User: A loop proline, flanked by glycines, sits amid this nanobody's contacts with its target, 2-iminobutanoate/2-iminopropanoate deaminase from Pseudomonadota.

Target: MNFIFTEKAPAPGGHYSQAVQAGGFTFVSGMLPGPGVALDGPDNFARQVRATLDHCQRVLEEAGCRLTDVVQCTAYIVGVNNWPEFNRLYAERFGAHKPARAVVPVPELHHGFLVELQMVAYRDALLRAE

Starting nanobody: EVQLVESGGGLVQPGGSLRLSCAASGFTFPIFYMSWVRQAPGKGLEWVATISDKSGYIDYVDSVKGRFTISRDNAKKSLYLQMNSLRAEDTAVYYCAALEKDEESDGWPERYRGQGTLVTVSS

Predicted starting complex, target first:
Amino acid sequence: MNFIFTEKAPAPGGHYSQAVQAGGFTFVSGMLPGPGVALDGPDNFARQVRATLDHCQRVLEEAGCRLTDVVQCTAYIVGVNNWPEFNRLYAERFGAHKPARAVVPVPELHHGFLVELQMVAYRDALLRAE
Amino acid sequence: EVQLVESGGGLVQPGGSLRLSCAASGFTFPIFYMSWVRQAPGKGLEWVATISDKSGYIDYVDSVKGRFTISRDNAKKSLYLQMNSLRAEDTAVYYCAALEKDEESDGWPERYRGQGTLVTVSS
Repeated sequence: MNFIFTEKAPAPGGHYSQAVQAGGFTFVSGMLPGPGVALDGPDNFARQVRATLDHCQRVLEEAGCRLTDVVQCTAYIVGVNNWPEFNRLYAERFGAHKPARAVVPVPELHHGFLVELQMVAYRDALLRAE
Repeated sequence: EVQLVESGGGLVQPGGSLRLSCAASGFTFPIFYMSWVRQAPGKGLEWVATISDKSGYIDYVDSVKGRFTISRDNAKKSLYLQMNSLRAEDTAVYYCAALEKDEESDGWPERYRGQGTLVTVSS
């Protein structure tokens, strides 16, 4: 079992790891847009989605994975009206790769965030690697 | 006593450059994440950039990517923002903010913010 940490993504703010790796699977913790990012500004939801996807990708890369290794993604969003914009940004990032997915509208996320993403990735090569 | 003192603002023509500084005192600067935020006239606060304690994590609002560079010097307890290719829409009061890890809330809430320095981009 490997605990994943990279300085290229925000350090965990609490009692959790950025990701945990076991049995060829990589479990990425719920990632948020990042410290300070929840402030106002143009395209605030889109900015938060892109930042959160960037964090997930950086954690996956530290774990020896790519976005094409993602088998499951759960997205928590504030405001169901943001669903079409989430779809667009998600599809833009994943391209032809289509993970198993849930999008779950929630009343709020802490610190005023509008999106949180949780991912699971899998690679056969990680079973053989140390 | 905690202080965050911004400097380096002023009047500059479009396409010009400015370097903002933020001098910190009264807290353990090297363990904080730091941000620049800005407020244009009549607008709300807009996040500009965040840098982690060891500069490994850096992120910017899309409108400034490729033009602005955030950096810090932990030995000097200082935060910087190099602003190049300035545009009229960059006109704002720029604030330095310190973000402290808070395990009770699982986050990095803003703990301190400076008084700001005015940047005006105009011909």

How do they meet?

Model: Every structure and binding effect here is computed, not measured. With each chain numbered sequentially, that proline is target Pro35, touched by binder Tyr33, Thr50, Leu99 and Trp108. The site is mostly loops, bordered by helix residues.

User: The first step is D102F. Binder Asp102, in CDR3, grazes target Gly13. Is the variant predicted to bind more strongly?

Model: No, far more weakly. Phenylalanine also just grazes Gly13, while contacts elsewhere come and go without clearly explaining the drop.

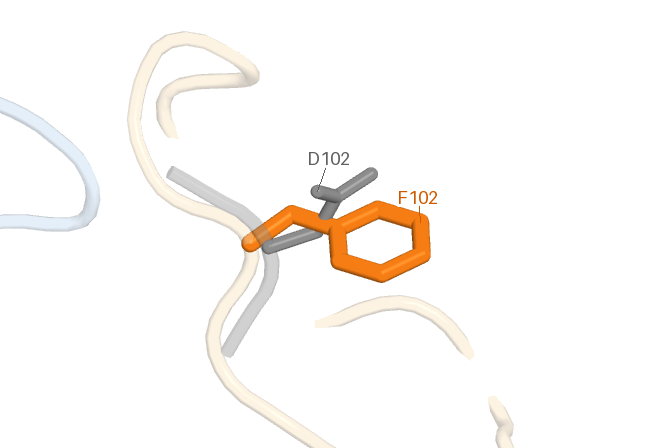
D102F, with the old side chain gray and the new orange; target residues, blue in close-ups, are too distant to appear here. Throughout, dashed lines are the polar contacts of just the one model drawn; the text follows the consensus of the predictions, so the two can differ.

User: Categorise W108L. Binder Trp108 lies against target Pro35 and hydrogen-bonds to the Ala11 backbone.

Model: Strongly affinity-reducing, by prediction, with no reliable pose. Leucine lacks the broad ring and its NH, either of which may matter.

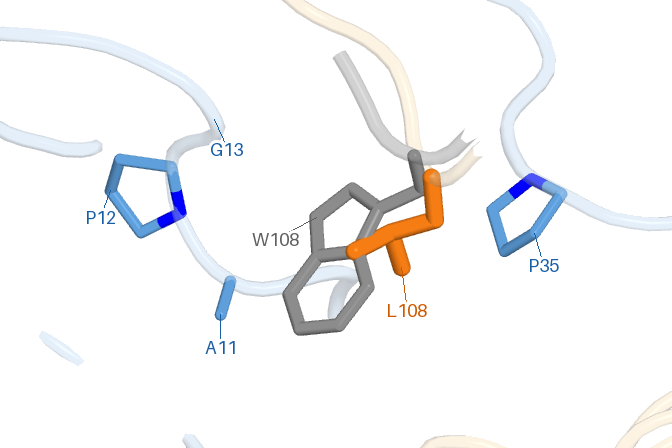
W108L beside target Ala11, Pro12, Gly13 and Pro35.

User: What's L99Y+S105T+G107Q likely to do? In CDR3, Leu99 touches target Pro35, Ser105's backbone bonds to His111, and Gly107 skims Gly13 and His111.

Model: Likely enhance binding, so this becomes the parent sequence for further swaps. Tyr99 covers target Pro35 and Gly36, Thr105 meets His110, and Gln107 meets His110 and His111. Binder Asp59 also engages target His55 and Arg58. Fuller packing may help, but no swap earns individual credit.

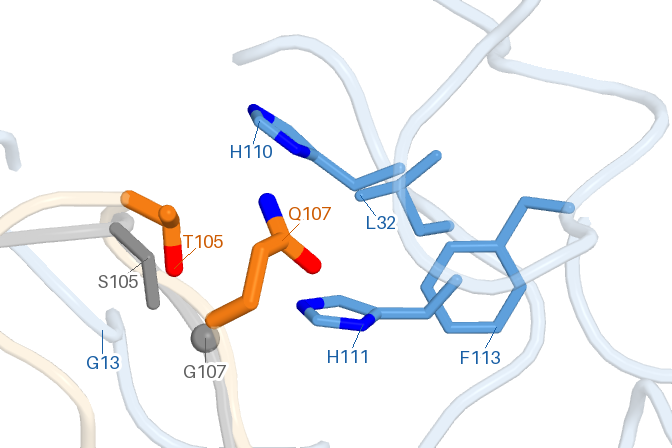
G107Q+S105T near target Leu32, His110, His111 and Phe113.

User: In CDR2, Ser52 brushes target Glu7 and Lys54 rests against it, while CDR3's Gln107 meets the histidine pair. Is S52H+K54Y+Q107D a stronger binder than the parent sequence?

Model: No, it is predicted to be much weaker, and its placement is uncertain. Losing a positive charge beside Glu7 is one possible cause.

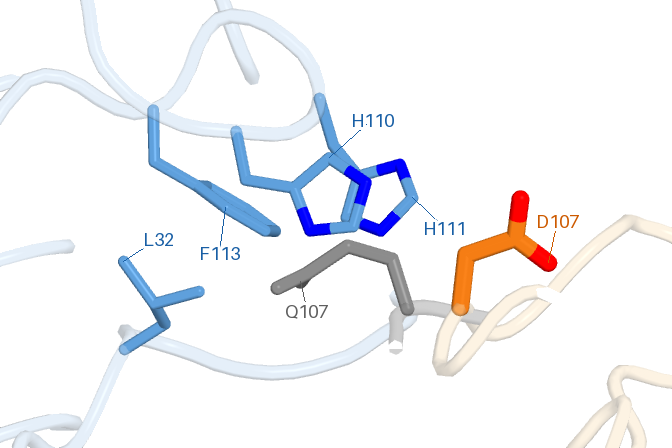
Q107D near target Leu32, His110, His111 and Phe113.

User: Categorise Y57D+P109N. Binder Tyr57 pairs backbones with target Glu7, lines Lys8, Ala9 and Pro10, and hydrogen-bonds to His55. Binder Pro109 skims His111.

Model: Sharply affinity-reducing in the model, with no dependable pose. A short, charged aspartate probably cannot replace that aromatic surface, though losing proline's rigidity could contribute.

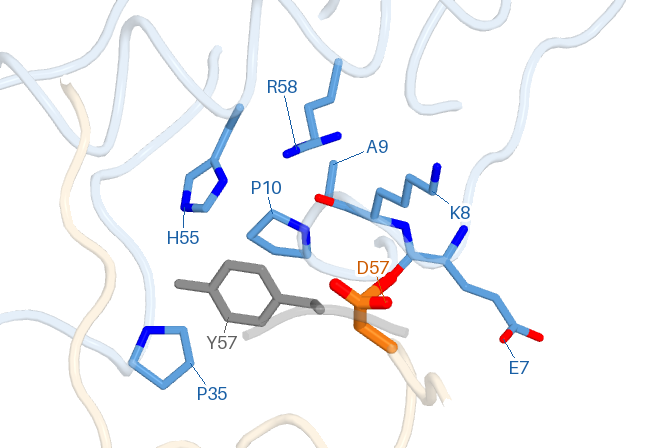
Y57D beside target Glu7 through Pro10, His55 and Arg58.

User: What's D53S+D106Q+P109L likely to do? Binder Asp53 has no steady partner, Asp106 touches target Gly14, and Pro109 grazes His111.

Model: Likely diminish binding greatly. No convincing complex emerges, and those sparse contacts don't explain why.

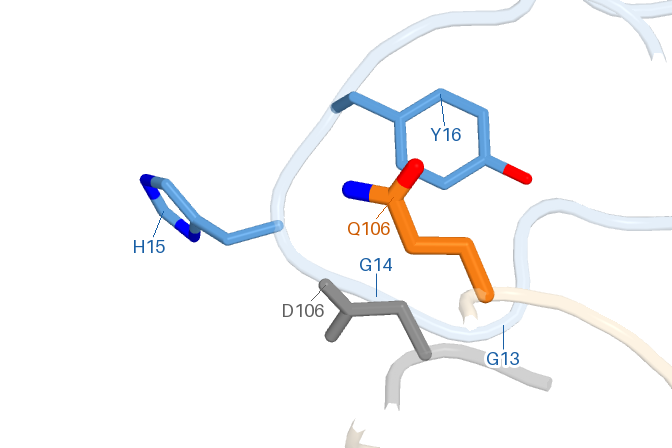
D106Q beside target Gly13 through Tyr16.

User: Binder Thr50, in CDR2, touches target Pro35 and hydrogen-bonds to its backbone. Tyr99 covers Pro35 and Gly36, and Thr105 meets His110. Is T50S+Y99T+T105I stronger?

Model: No, predicted binding is far weaker, with the pose unresolved. Shrinking side chains around Pro35 may loosen the fit, but this step cannot separate the swaps.

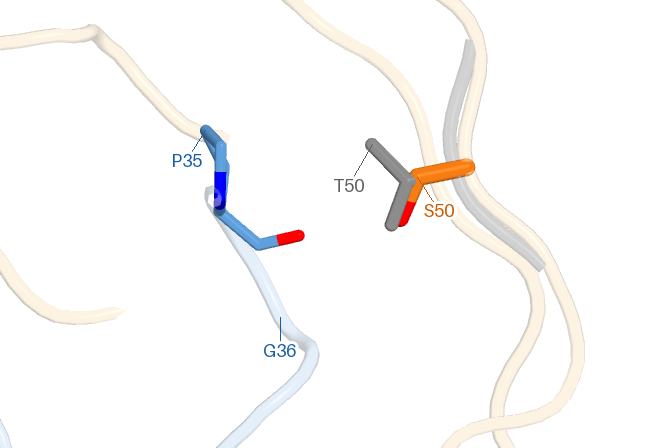
T50S, laid onto the earlier design's pose, beside target Pro35 and Gly36.

User: Categorise T50K, changing only that threonine at target Pro35.

Model: Heavily affinity-reducing, as computed. There is no trustworthy pose; lysine may be too long for the space, and its charge costly to bury.

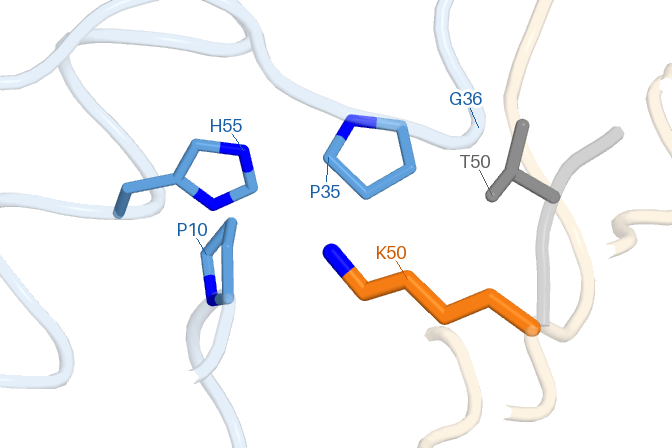
T50K near target Pro10, Pro35, Gly36 and His55.

User: What's T50I likely to do at the same contact?

Model: Likely diminish binding severely, again without a settled pose. Isoleucine keeps threonine's branching but is larger and lacks the hydroxyl. Taken together, the variants suggest that both size and hydrogen bonding matter here.

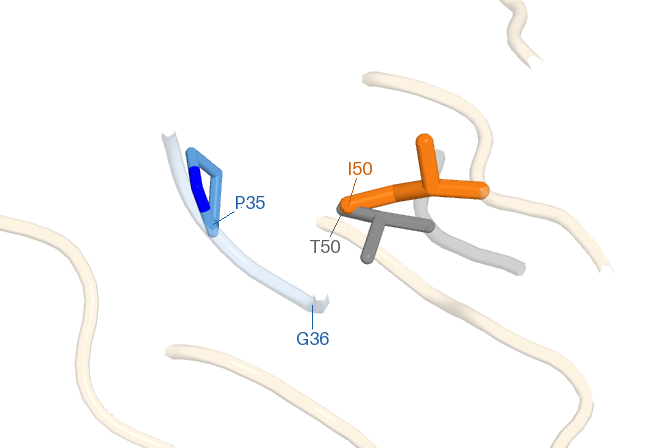
T50I beside target Pro35 and Gly36.

User: CDR1's Tyr33 touches target Pro10 and Pro35 and bonds to the Ala11 backbone. Binder Tyr57 lines Glu7 through Pro10, and Asp102 grazes Gly13. Is Y33S+Y57K+D102S stronger?

Model: No, it is modelled as much weaker and cannot be placed reliably. Removing aromatic rings from the target's prolines is a plausible cause, though no swap is isolated.

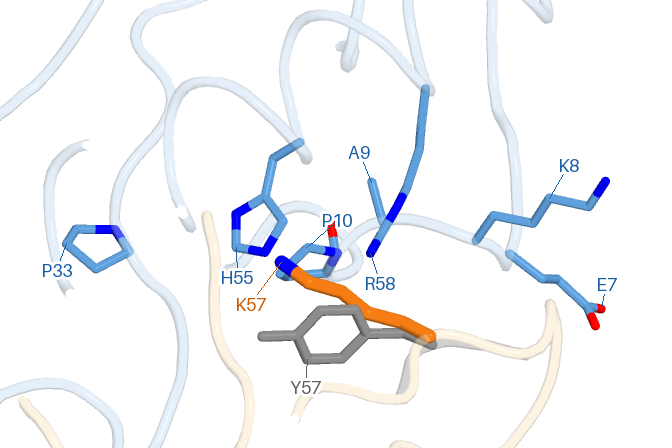
Y57K, laid onto the earlier design's pose, near target Glu7 through Pro10 and His55.

User: Categorise the reversion T105S. Binder Thr105 rests on target His110.

Model: Affinity-neutral in prediction, so Thr105 stays. Serine touches His110 and His111, hydrogen-bonding to the latter, while binder Gln107 reaches target Leu32 and Phe113. Either small hydroxyl residue seems acceptable, suggesting the earlier gain comes from L99Y, G107Q or both.

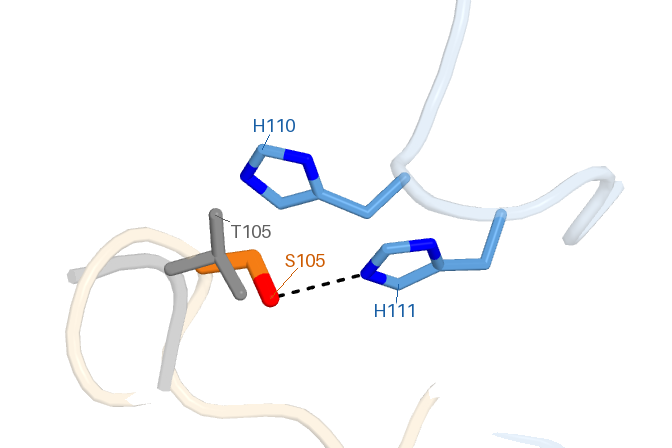
T105S beside target His110 and His111.

User: What's G56P+Y57S+D106L likely to do? Binder Gly56 brushes target Glu7 and Lys8, Tyr57 spans that loop and His55, and Asp106 touches Gly14.

Model: Likely diminish binding steeply, leaving no credible pose. Serine gives up the ring, and proline may distort the neighbouring backbone pairing.

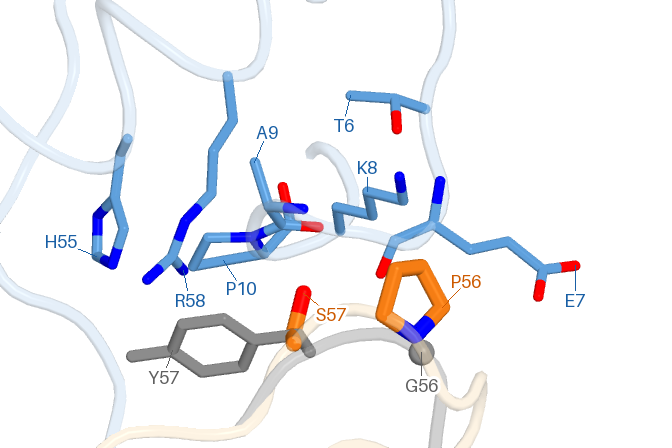
Y57S+G56P, laid onto the earlier design's pose, near target Thr6 through Pro10 and His55.

User: Is Y57F+Y99M+Q107M stronger? Binder Tyr57 hydrogen-bonds to target His55, Tyr99 covers Pro35 and Gly36, and Gln107 meets His110 and His111.

Model: No, expected binding is far weaker, and the arrangement is uncertain. Phenylalanine keeps the ring, so Tyr57's hydroxyl may matter, but either methionine could be responsible instead.

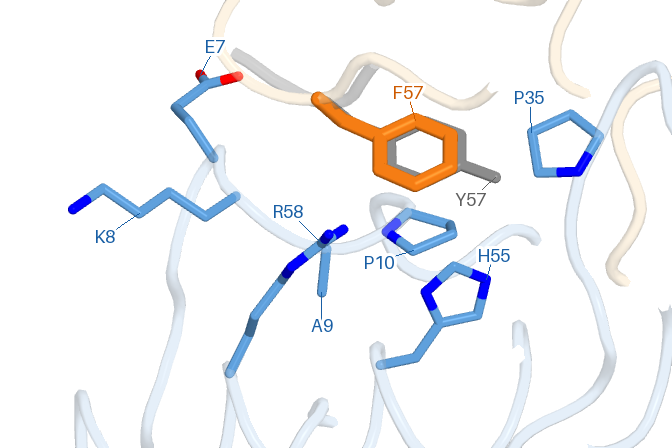
Y57F beside target Glu7 through Pro10, Pro35 and His55.

User: Categorise S52G. Binder Ser52 only brushes target Glu7.

Model: Affinity-enhancing by prediction, and it joins the parent sequence. Gly52 makes no steady contact, but binder Lys54 gains a salt bridge to Glu7, although binder Asp53 brings a like charge close. Glycine may let CDR2 settle more favorably.

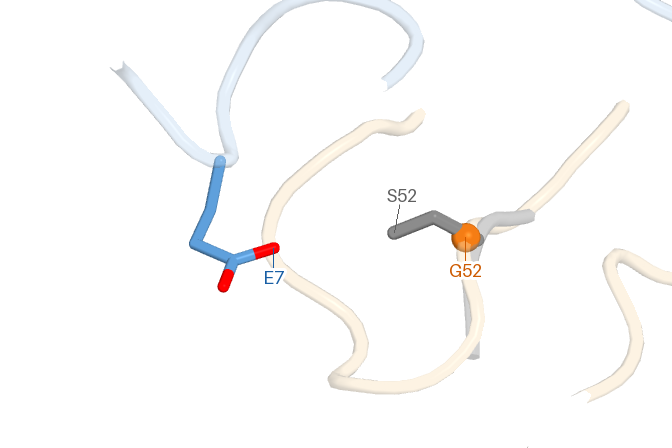
S52G beside target Glu7.

User: What's Q107Y likely to do, given binder Gln107's contacts with target His110 and His111?

Model: Likely nothing, so Gln107 stays. Tyrosine touches target Leu32, Gly34, Pro35, His111 and Phe113 and bonds to the Gly34 backbone. Binder Thr50 and Thr105 lose packing, which may offset those gains.

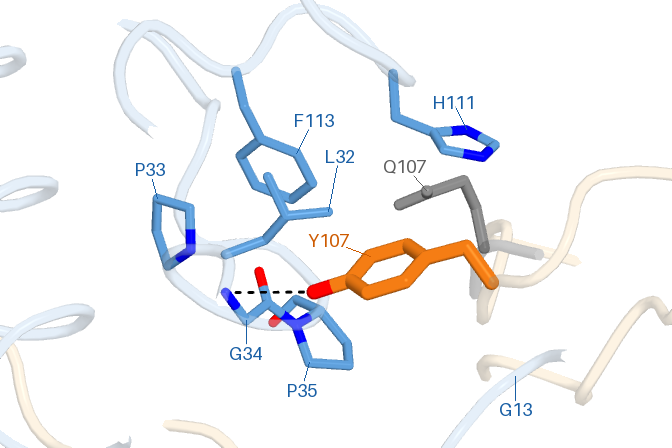
Q107Y near target Leu32 through Pro35, His111 and Phe113.

User: Is F32D+K101H stronger? CDR1's Phe32 has no steady partner, while CDR3's Lys101 bonds to the backbone of target Pro12 and touches Gly13.

Model: Yes, it is predicted to be stronger, and both swaps stay. His101 touches Gly13 and bonds to its backbone, while Asp32 remains unengaged. Binder Thr105 gains a hydrogen bond to target His111, and Trp108 loses its bond to Ala11. Histidine may suit glycine's exposed backbone, but either swap could supply the gain.

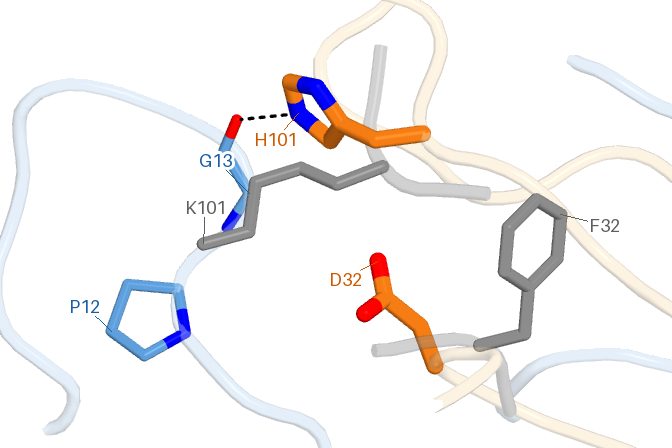
K101H+F32D with target Pro12 and Gly13.

User: Which design comes out best?

Model: The one carrying F32D+S52G+L99Y+K101H+S105T+G107Q, predicted to bind far better than the start, with a confidently modelled interface.

Final nanobody: EVQLVESGGGLVQPGGSLRLSCAASGFTFPIDYMSWVRQAPGKGLEWVATIGDKSGYIDYVDSVKGRFTISRDNAKKSLYLQMNSLRAEDTAVYYCAAYEHDEETDQWPERYRGQGTLVTVSS

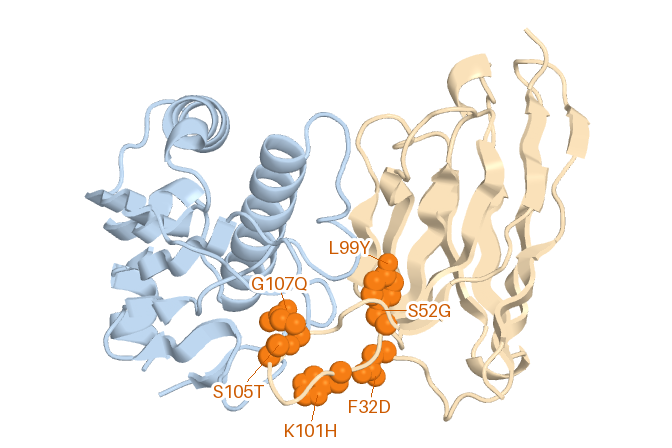
The final complex, target pale blue and binder pale orange, with side chains that differ from the start as orange spheres.

User: What does this target want from a binder?

Model: The predictions favor aromatic rings around target Pro35, supplied by binder Tyr33, Tyr99 and Trp108, with compact Thr50 bonding to its backbone. They favor Tyr57 between target Pro10 and His55, and Gly52 with Lys54 paired to target Glu7.

In the best model, binder His101 meets target Gly13 and Gln107 meets His111, while position 105 appears to accept serine or threonine. Binder Val37, Leu45 and Trp47 give target Leu39 hydrophobic cover, and Asp59 and Asp62 pair with target Arg58 and Arg50, though no swap tests these positions.

The predictions argue against leucine at binder position 108, bulkier residues at 50, phenylalanine at 102 and, less certainly, replacing Tyr57. Extra contacts alone do not guarantee a better design.